User: How can a small helical protein grip a site that mixes oily side chains, charged groups and exposed backbone, mostly on loops? The target is a DUF3088 domain-containing protein from Pseudomonadota, and the binder has 80 residues.

Target: MGKDVLFLLAPGFEDGPGTSWFCPYCIKVEGLLACFPAVAECVEVRRIGFAKPRRELVALLGEQAQACPVIVLADAHAAHPAARRSTATGRAYIADSDAILAYLAESCGTPRPHF

Starting binder: GSMRENMARRMRLPWQREKVREFAEERGEDPDEGVRLVRRAIETGLEYDPEEEEEAERASGPAAARRRLLLRIIRDLFPF

Modelled complex:
């Protein structure tokens, strides 16, 4: 894998009759992308549906790691200290929206999140 | 936003409760037990822990089965 792949739930997804939603953790990362568009040149951004199975995530991380947002790390970044390993596939990934923001600041050169 | 707060908000939705019922039933458990387990987790502040899920997967007996059911519900039906 040559680039990190950032998975976000596409906002406006259905859950229940007549109701449209967004994931508040994904929208934090969308805010970063909106303010610093160069991030989308640094990582590959994929916006996926709410419904499970989320086939791309299952293929990369297994059924137990489908939560979004998540960034699947390129091989060159797999040793990053914030990375977890999928027990199903062995791939390195960072979960948690705050950890993802911090990682993108380091990896793509945005300002740092003020935690 | 904690998972507990997320679960509490979403359990007010009838279709979310129905998803919990269906999830339990698909796994051979009482559908109402699924809902009771989630409500109890909200009340007591239980959080998902992958190591606890692995331990529950290996254990046997009815208490282990309820623990597995709850941890899988928390993992699969509530995170975005």
């Amino acid at each position: 894998m040559g680039k990190d792949v950032l998975f976000l739930l596409a906002p406006g997804f259905e859950d229940g009759p007549g109701t449209s939603w967004f994931c508040p953790y994904c929208i934090k990362v969308e805010g970063l992308l909106a303010c610093f568009p160069a991030v989308a040149e640094c990582v590959e951004v994929r916006r996926i549906g709410f419904a499970k199975p989320r086939r791309e995530l299952v293929a990369l991380l297994g059924e137990q790691a489908q939560a979004c947002p998540v960034i699947v790390l390129a091989d060159a970044h797999a040793a990053h200290p914030a990375a977890r390993r999928s027990t199903a596939t062995g791939r390195a990934y960072i979960a948690d929206s705050d950890a993802i923001l911090a990682y993108l600041a380091e990896s793509c050169g945005t300002p740092r999140p003020h935690f | 936003g904690s998972m507990r707060e997320n679960m509490a908000r979403r359990m007010r939705l009838p279709w979310q409760r129905e998803k919990v019922r269906e999830f339990a039933e698909e796994r051979g458990e009482d559908p109402d037990e699924g809902v009771r387990l989630v409500r109890r987790a909200i009340e007591t502040g239980l959080e998902y822990d992958p190591e606890e899920e692995e331990e529950a997967e290996r254990a046997s007996g009815p208490a282990a089965a309820r623990r597995r059911l709850l941890l899988r519900i928390i993992r699969d039906l509530f995170p975005f």

Reply: It must cover nonpolar surface while giving polar groups partners to replace water. All structures and effects here are computed predictions about the interface, not measurements. Mutations are always in the binder, and each mutant is compared with the baseline, the best design so far.

User: Loop residue L13 rests on target W21. The C-terminal F80 lies against target L9, F13, C23, P24, Y25 and F50, and its backbone bonds to target R54. What do L13P and F80L do to affinity?

Reply: They lower predicted affinity, so the baseline stays. The mutant has no reliable pose, leaving its contacts unknown. Proline could distort the loop and leucine offers less surface, but their effects can't be separated here.

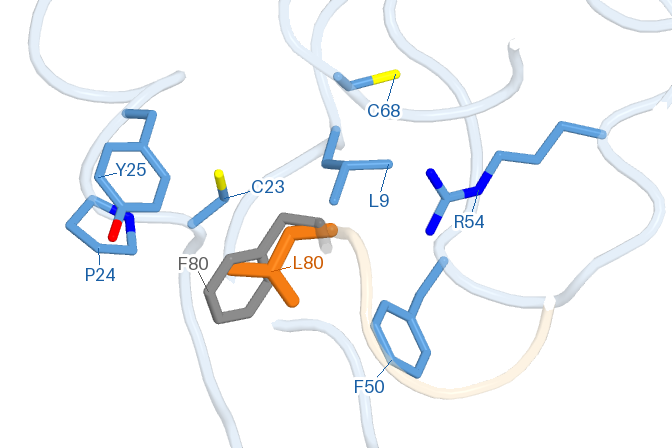
F80L beside target C23, Y25 and F50, with the old side chain gray, the new one orange and target residues blue. Each close-up shows one of several predicted models, with close polar atoms joined by dashes; only those that persist from model to model count as bonds in the text.

User: E25, in helix 2, has no lasting target contact, and P79 grazes target K52 and A67. E25R with P79V would impair recognition. True?

Reply: Not true; predicted recognition improves, and both carry forward. R25 stays off the interface, while V79 meets target A67 and makes a backbone hydrogen bond to target K52. Replacing proline frees a backbone NH and relaxes the tail, which may help. Binder R10 and D49 gain salt bridges to target D15 and R84, and binder Y48 bonds to target Q64's backbone, though binder L13 and R75 lose packing.

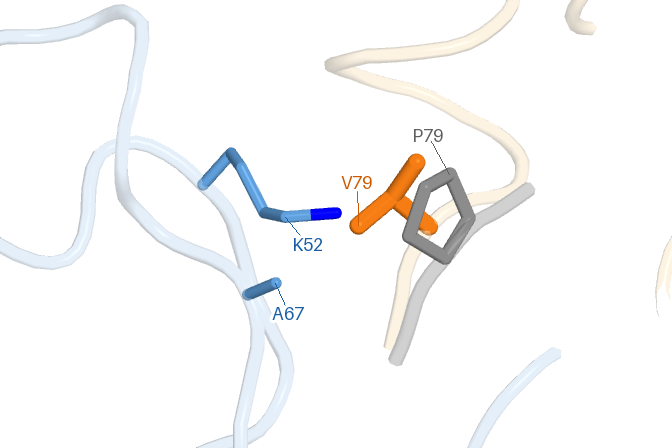
P79V beside target K52 and A67.

User: R75, in helix 5, bonds through its backbone to target K52. F80 has its nonpolar patch and backbone bonds to target R54 and C68. Do R75Y and F80I compromise recognition?

Reply: Yes, in the prediction, and both are dropped. Y75 adds hydrogen bonds to the backbone of target Q64, A65 and Q66, but I80 loses target F13, P24 and F50. Binder Y48 and D49 also lose their links, so the losses may outweigh the new bonds.

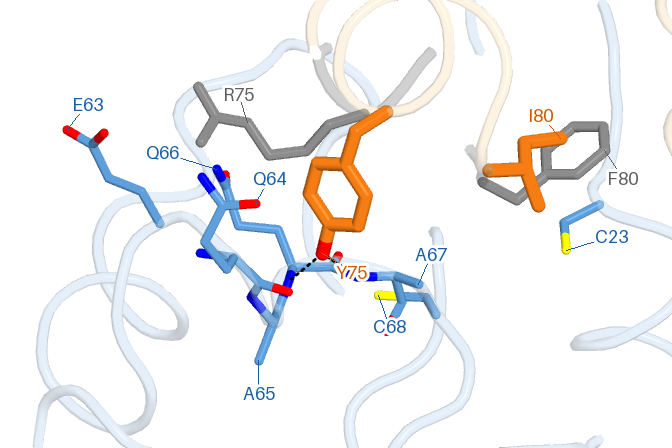
R75Y and F80I with target C23, Q64, A65, Q66 and C68.

User: L13 now just brushes target W21. E54, in helix 4, touches target Q64 and T87, hydrogen-bonding to the latter. Would L13I with E54H bind any differently?

Reply: Essentially no differently, as modelled, so the baseline stands. I13 makes no stable contact, and H54 touches both residues without the hydrogen bond, suggesting that bond is dispensable.

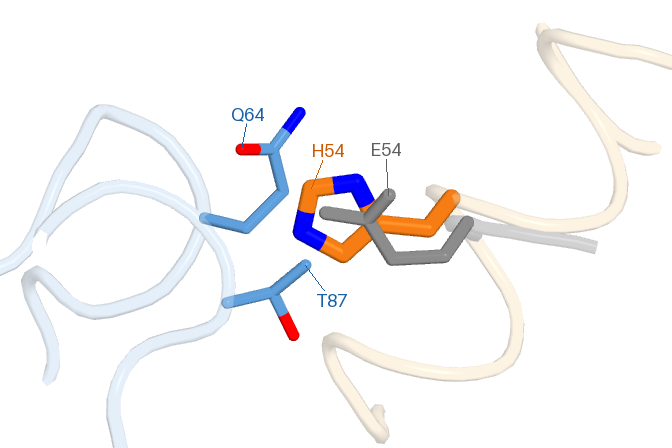
E54H beside target Q64 and T87.

User: Q16, in helix 2, grazes target D15, and E52, in helix 4, has no persistent partner. Explain what Q16M and E52V do to binding.

Reply: They greatly enhance predicted binding and join the baseline. Neither new side chain holds onto the target; binder P50 gains target A65, while binder E54 loses target Q64. These contacts don't explain so large a gain. The binder's own shape may be steadier, but that is conjecture.

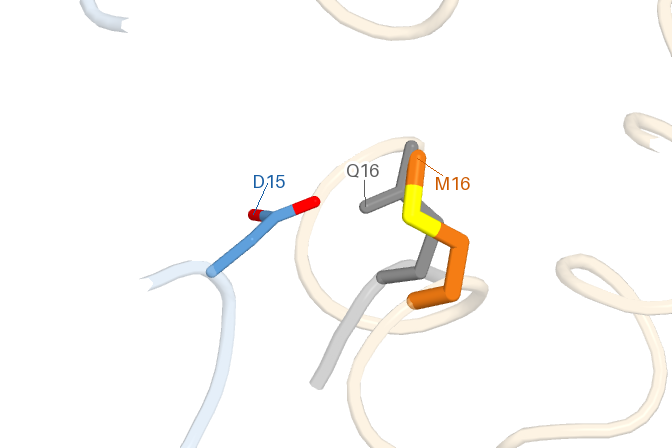
Q16M near target D15.

User: R40, in helix 3, makes no regular target contact. True or false: R40Q changes binding very little.

Reply: True, by the prediction, and it isn't kept. Q40 is also away from the target, so the lost charge probably has little to act on.

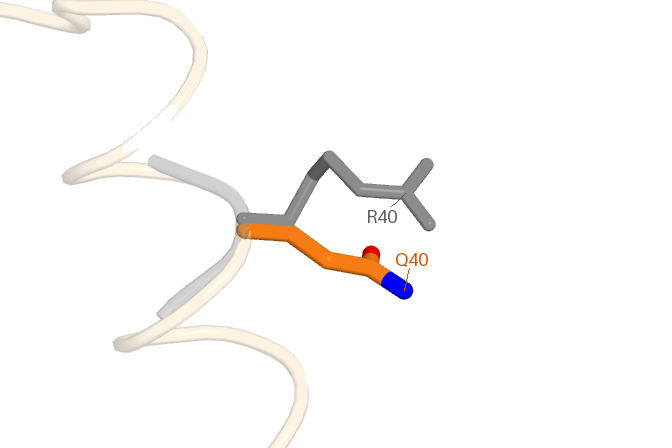
R40Q, with no target residue close enough to draw.

User: Loop residue Y48 bonds to target Q64's backbone, and P50, in helix 4, sits against target Q64 and A65. What do Y48A and P50E do to affinity?

Reply: Predicted affinity falls sharply, and both are discarded. A48 loses touch, and E50 trades its packing for a hydrogen bond to target T87. Binder D49 loses its salt bridge to target R84, and binder E53 leaves target Q64. The two rings probably help seat this segment, though their shares are unknown.

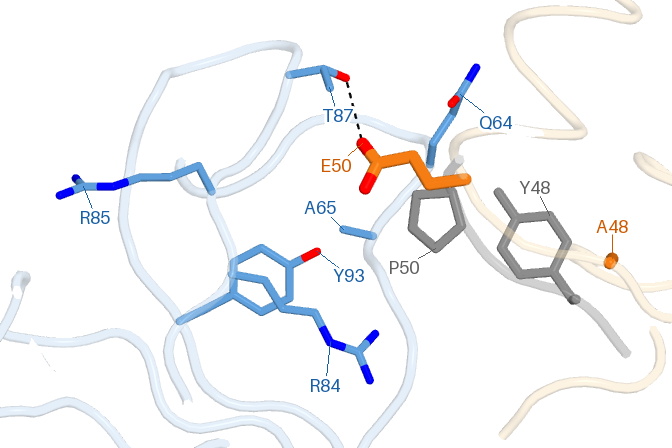
Y48A and P50E with target Q64, A65, R84 and T87.

User: D76, in helix 5, has only slight contact with target K52. D76S would impair recognition. True?

Reply: True, predicted recognition suffers, so D76 stays. S76 still skims that lysine, and binder R75 gains contact with target Q64. The contacts don't account for the decline, though aspartate may attract the lysine without a stable salt bridge.

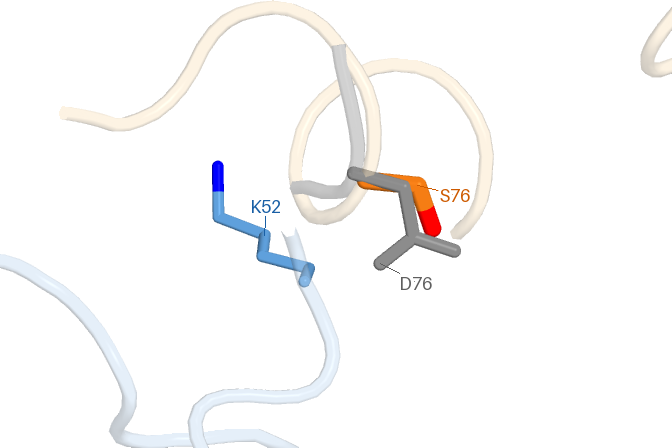
D76S beside target K52.

User: W15, in helix 2, covers target D15, G16, P17 and W21, and F80 holds its usual patch. Do W15H and F80Y compromise recognition?

Reply: Yes, computed recognition weakens, and neither is kept. Y80 preserves phenylalanine's contacts. H15 bonds to target D15's backbone but loses target P17 and W21, making the smaller ring the likelier cause. Binder L13 picks up target W21, while binder P50 loses target A65.

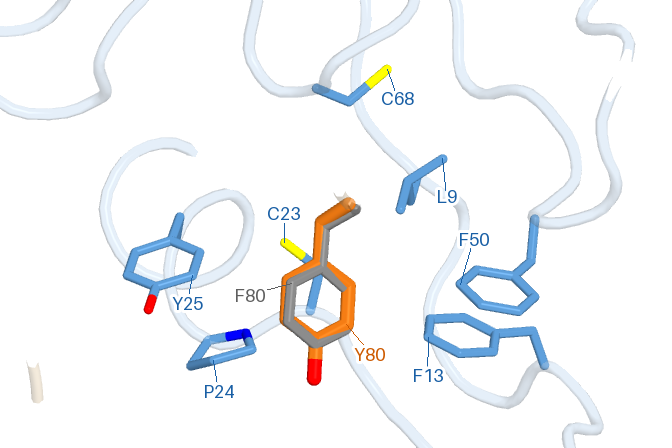
F80Y among target L9, F13, C23, P24, Y25 and F50.

User: E53, in helix 4, leans on target Q64. Would E53A bind any differently?

Reply: Yes, more strongly in the model, and it becomes the baseline. A53 still touches target Q64, which gains hydrogen bonds from binder Y48 and R75 and contact with binder E54, as E54 leaves target T87. A small, helix-friendly side chain seems to let its neighbours close around the glutamine.

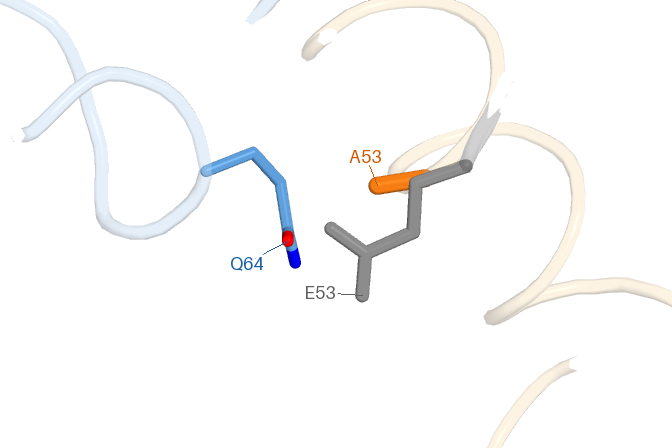
E53A beside target Q64.

User: M3, in helix 1, brushes target Y25. Y48 now bonds to both the backbone and side chain of target Q64. Explain what M3I and Y48H do to binding.

Reply: They severely impair predicted binding and are rejected. I3 remains marginal, while H48 keeps only the bond to the backbone. Binder E51 loses its salt bridge to target R84, and binder S2 replaces G1 in bonding to target Y25. Both mutants lacking Y48 fare badly, which points to tyrosine's reach and hydroxyl, though neither isolates it.

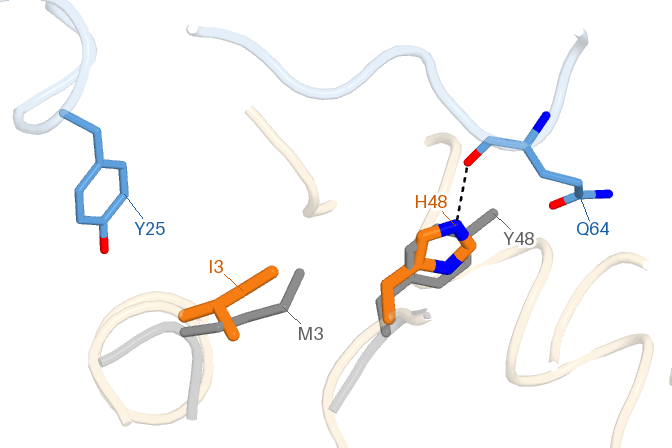
M3I and Y48H with target Y25 and Q64.

User: E51, in helix 4, forms a salt bridge with target R84 and touches target T87. True or false: E51Y changes binding very little.

Reply: True, as computed, so E51 remains. Y51 lies against both residues and bonds to target R85's backbone, plausibly making up for the lost charge pair.

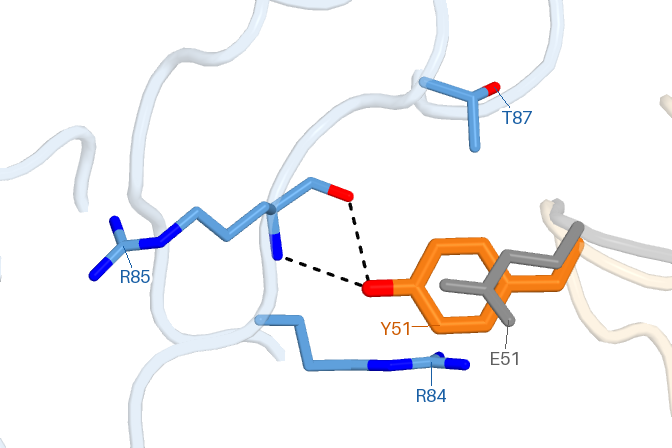
E51Y with target R84, R85 and T87.

User: E54 contacts target Q64, and F80 spans its nonpolar patch. What do E54D and F80L do to affinity?

Reply: Nothing meaningful; predicted affinity and the baseline hold steady. D54 bonds to target T87 instead. L80 keeps target C23, Y25 and F50 and its backbone bonds, while binder N6 and D76 gain target Y25 and K52. Leucine's tolerance here casts suspicion on L13P in the earlier pairing, although the baseline has changed.

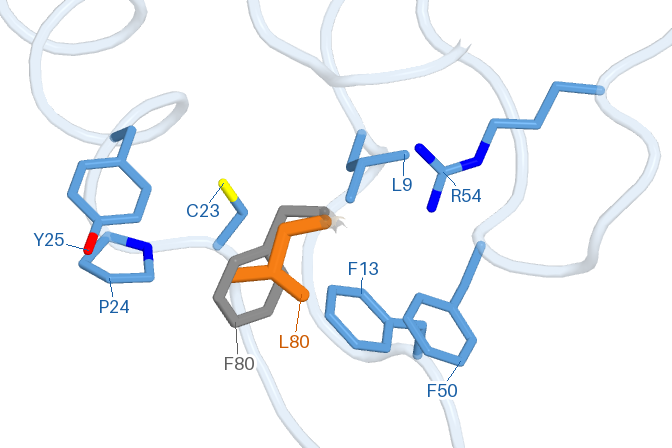
F80L among target L9, F13, C23, Y25 and F50.

User: A53 touches target Q64, and E57, further along the helix, hardly reaches it. A53L with E57Q would impair recognition. True?

Reply: True, modelled recognition declines, and both are dropped. L53 touches target Q64 and Q57 hydrogen-bonds to it, but binder R75 loses its packing there, and binder E54 regains target T87. Bulk at 53 may crowd the glutamine, consistent with alanine beating glutamate.

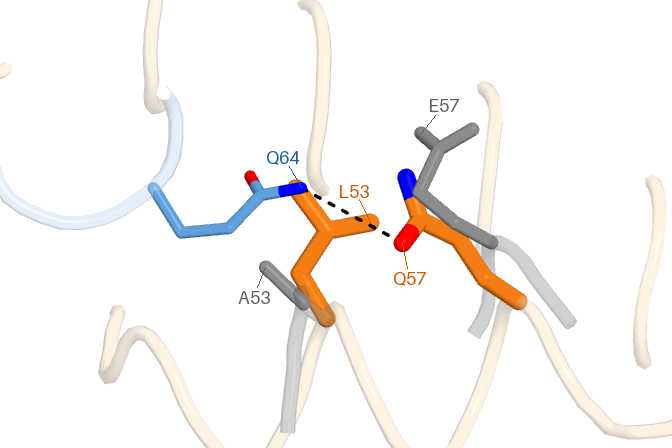
A53L and E57Q around target Q64.

User: F80 has its broad patch and its backbone bonds to target R54 and C68. Does F80H alone compromise recognition?

Reply: No, predicted recognition is about the same, and F80 stays. H80 covers only target C23 and Y25 but keeps the backbone bonds, and binder D76 settles against target K52. The wider nonpolar contact appears optional.

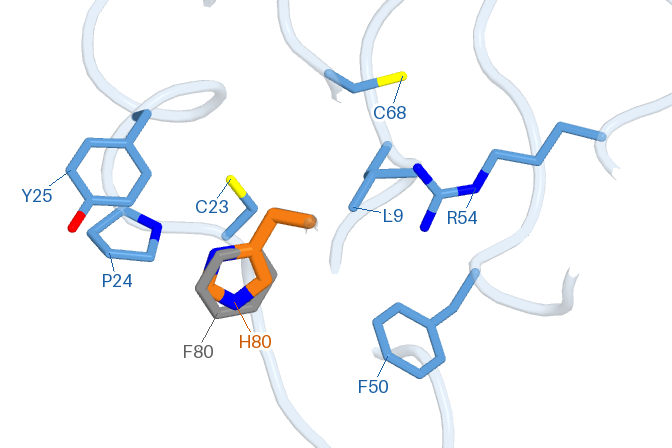
F80H with target C23, Y25, R54 and C68.

User: V79 touches target A67 and bonds through its backbone to target K52, next to F80 in its patch. Would V79M with F80Y bind any differently?

Reply: Not appreciably, in the prediction, so neither is adopted. M79 adds packing against target K52 and Q66 and a backbone bond to target R54. Y80 loses target F50, and binder D76 swaps its backbone bond to target K52 for packing. These changes may cancel.

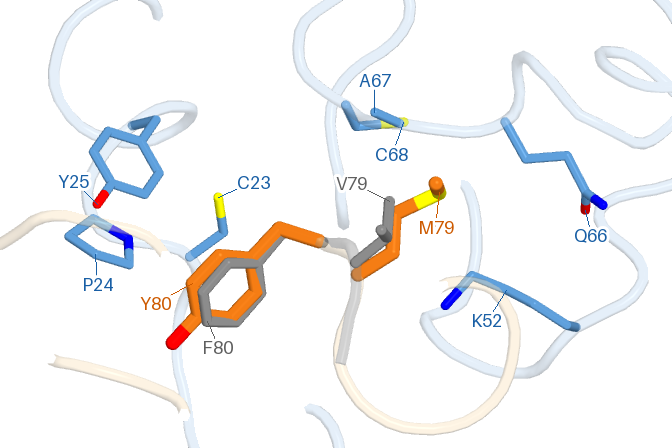
V79M and F80Y with target Y25, K52, Q66 and A67.

User: With E54 against target Q64 and F80 on its patch, explain what E54Y and F80E do to binding.

Reply: They leave predicted binding about unchanged, and the baseline stands. Y54 shifts to target T87 and A88, and binder E51 trades its salt bridge for a bond to target T87. Even charged E80 keeps target C23, Y25 and the backbone bonds, suggesting that the main chain does much of the anchoring.

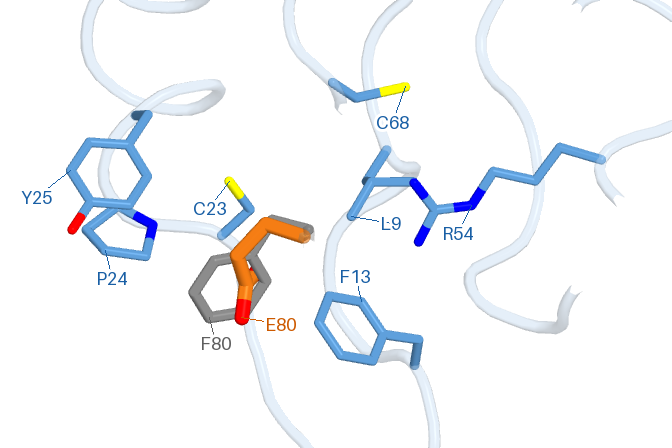
F80E with target C23, Y25, R54 and C68.

User: Which design comes out best?

Reply: The one carrying Q16M, E25R, E52V, E53A and P79V. It is predicted to bind far better than the start, with a confidently modelled interface.

Final binder: GSMRENMARRMRLPWMREKVREFARERGEDPDEGVRLVRRAIETGLEYDPEVAEEAERASGPAAARRRLLLRIIRDLFVF

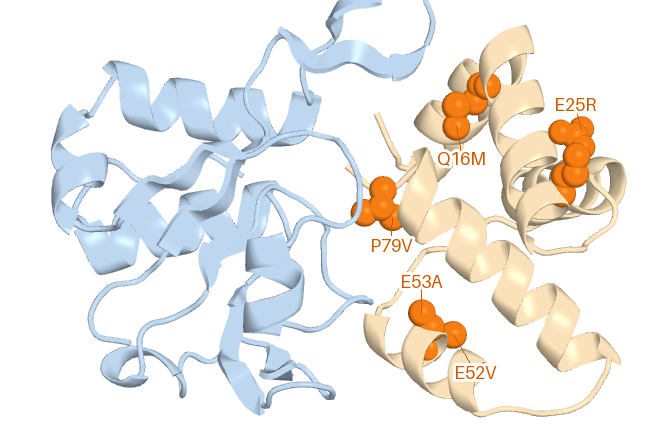
The final complex, target pale blue and binder pale orange, with side chains that differ from the start as orange spheres.

User: What does this target want from a binder?

Reply: The predictions favor a close fit around target Q64, with binder tyrosine at 48, proline at 50, a small residue at 53 and R75 alongside. They favor a large aromatic at binder 15 over target P17 and W21, and aspartate at 76 near target K52. Binder R10 and K19 pair with target D15, and binder D49 and E51 with target R84, though tyrosine also serves at 51.

The binder's tail bonds through its backbone to target K52, R54 and C68, with valine or methionine suiting 79. Positions 54 and 80 accept varied side chains. Q16M with E52V is strongly favored, for unclear reasons.

The predictions argue against shrinking binder Y48 or W15, enlarging A53, replacing D76 with serine, or putting proline at 13 or 79. Apart from those at 53 and 76, these preferences rest on paired mutations and remain inferences.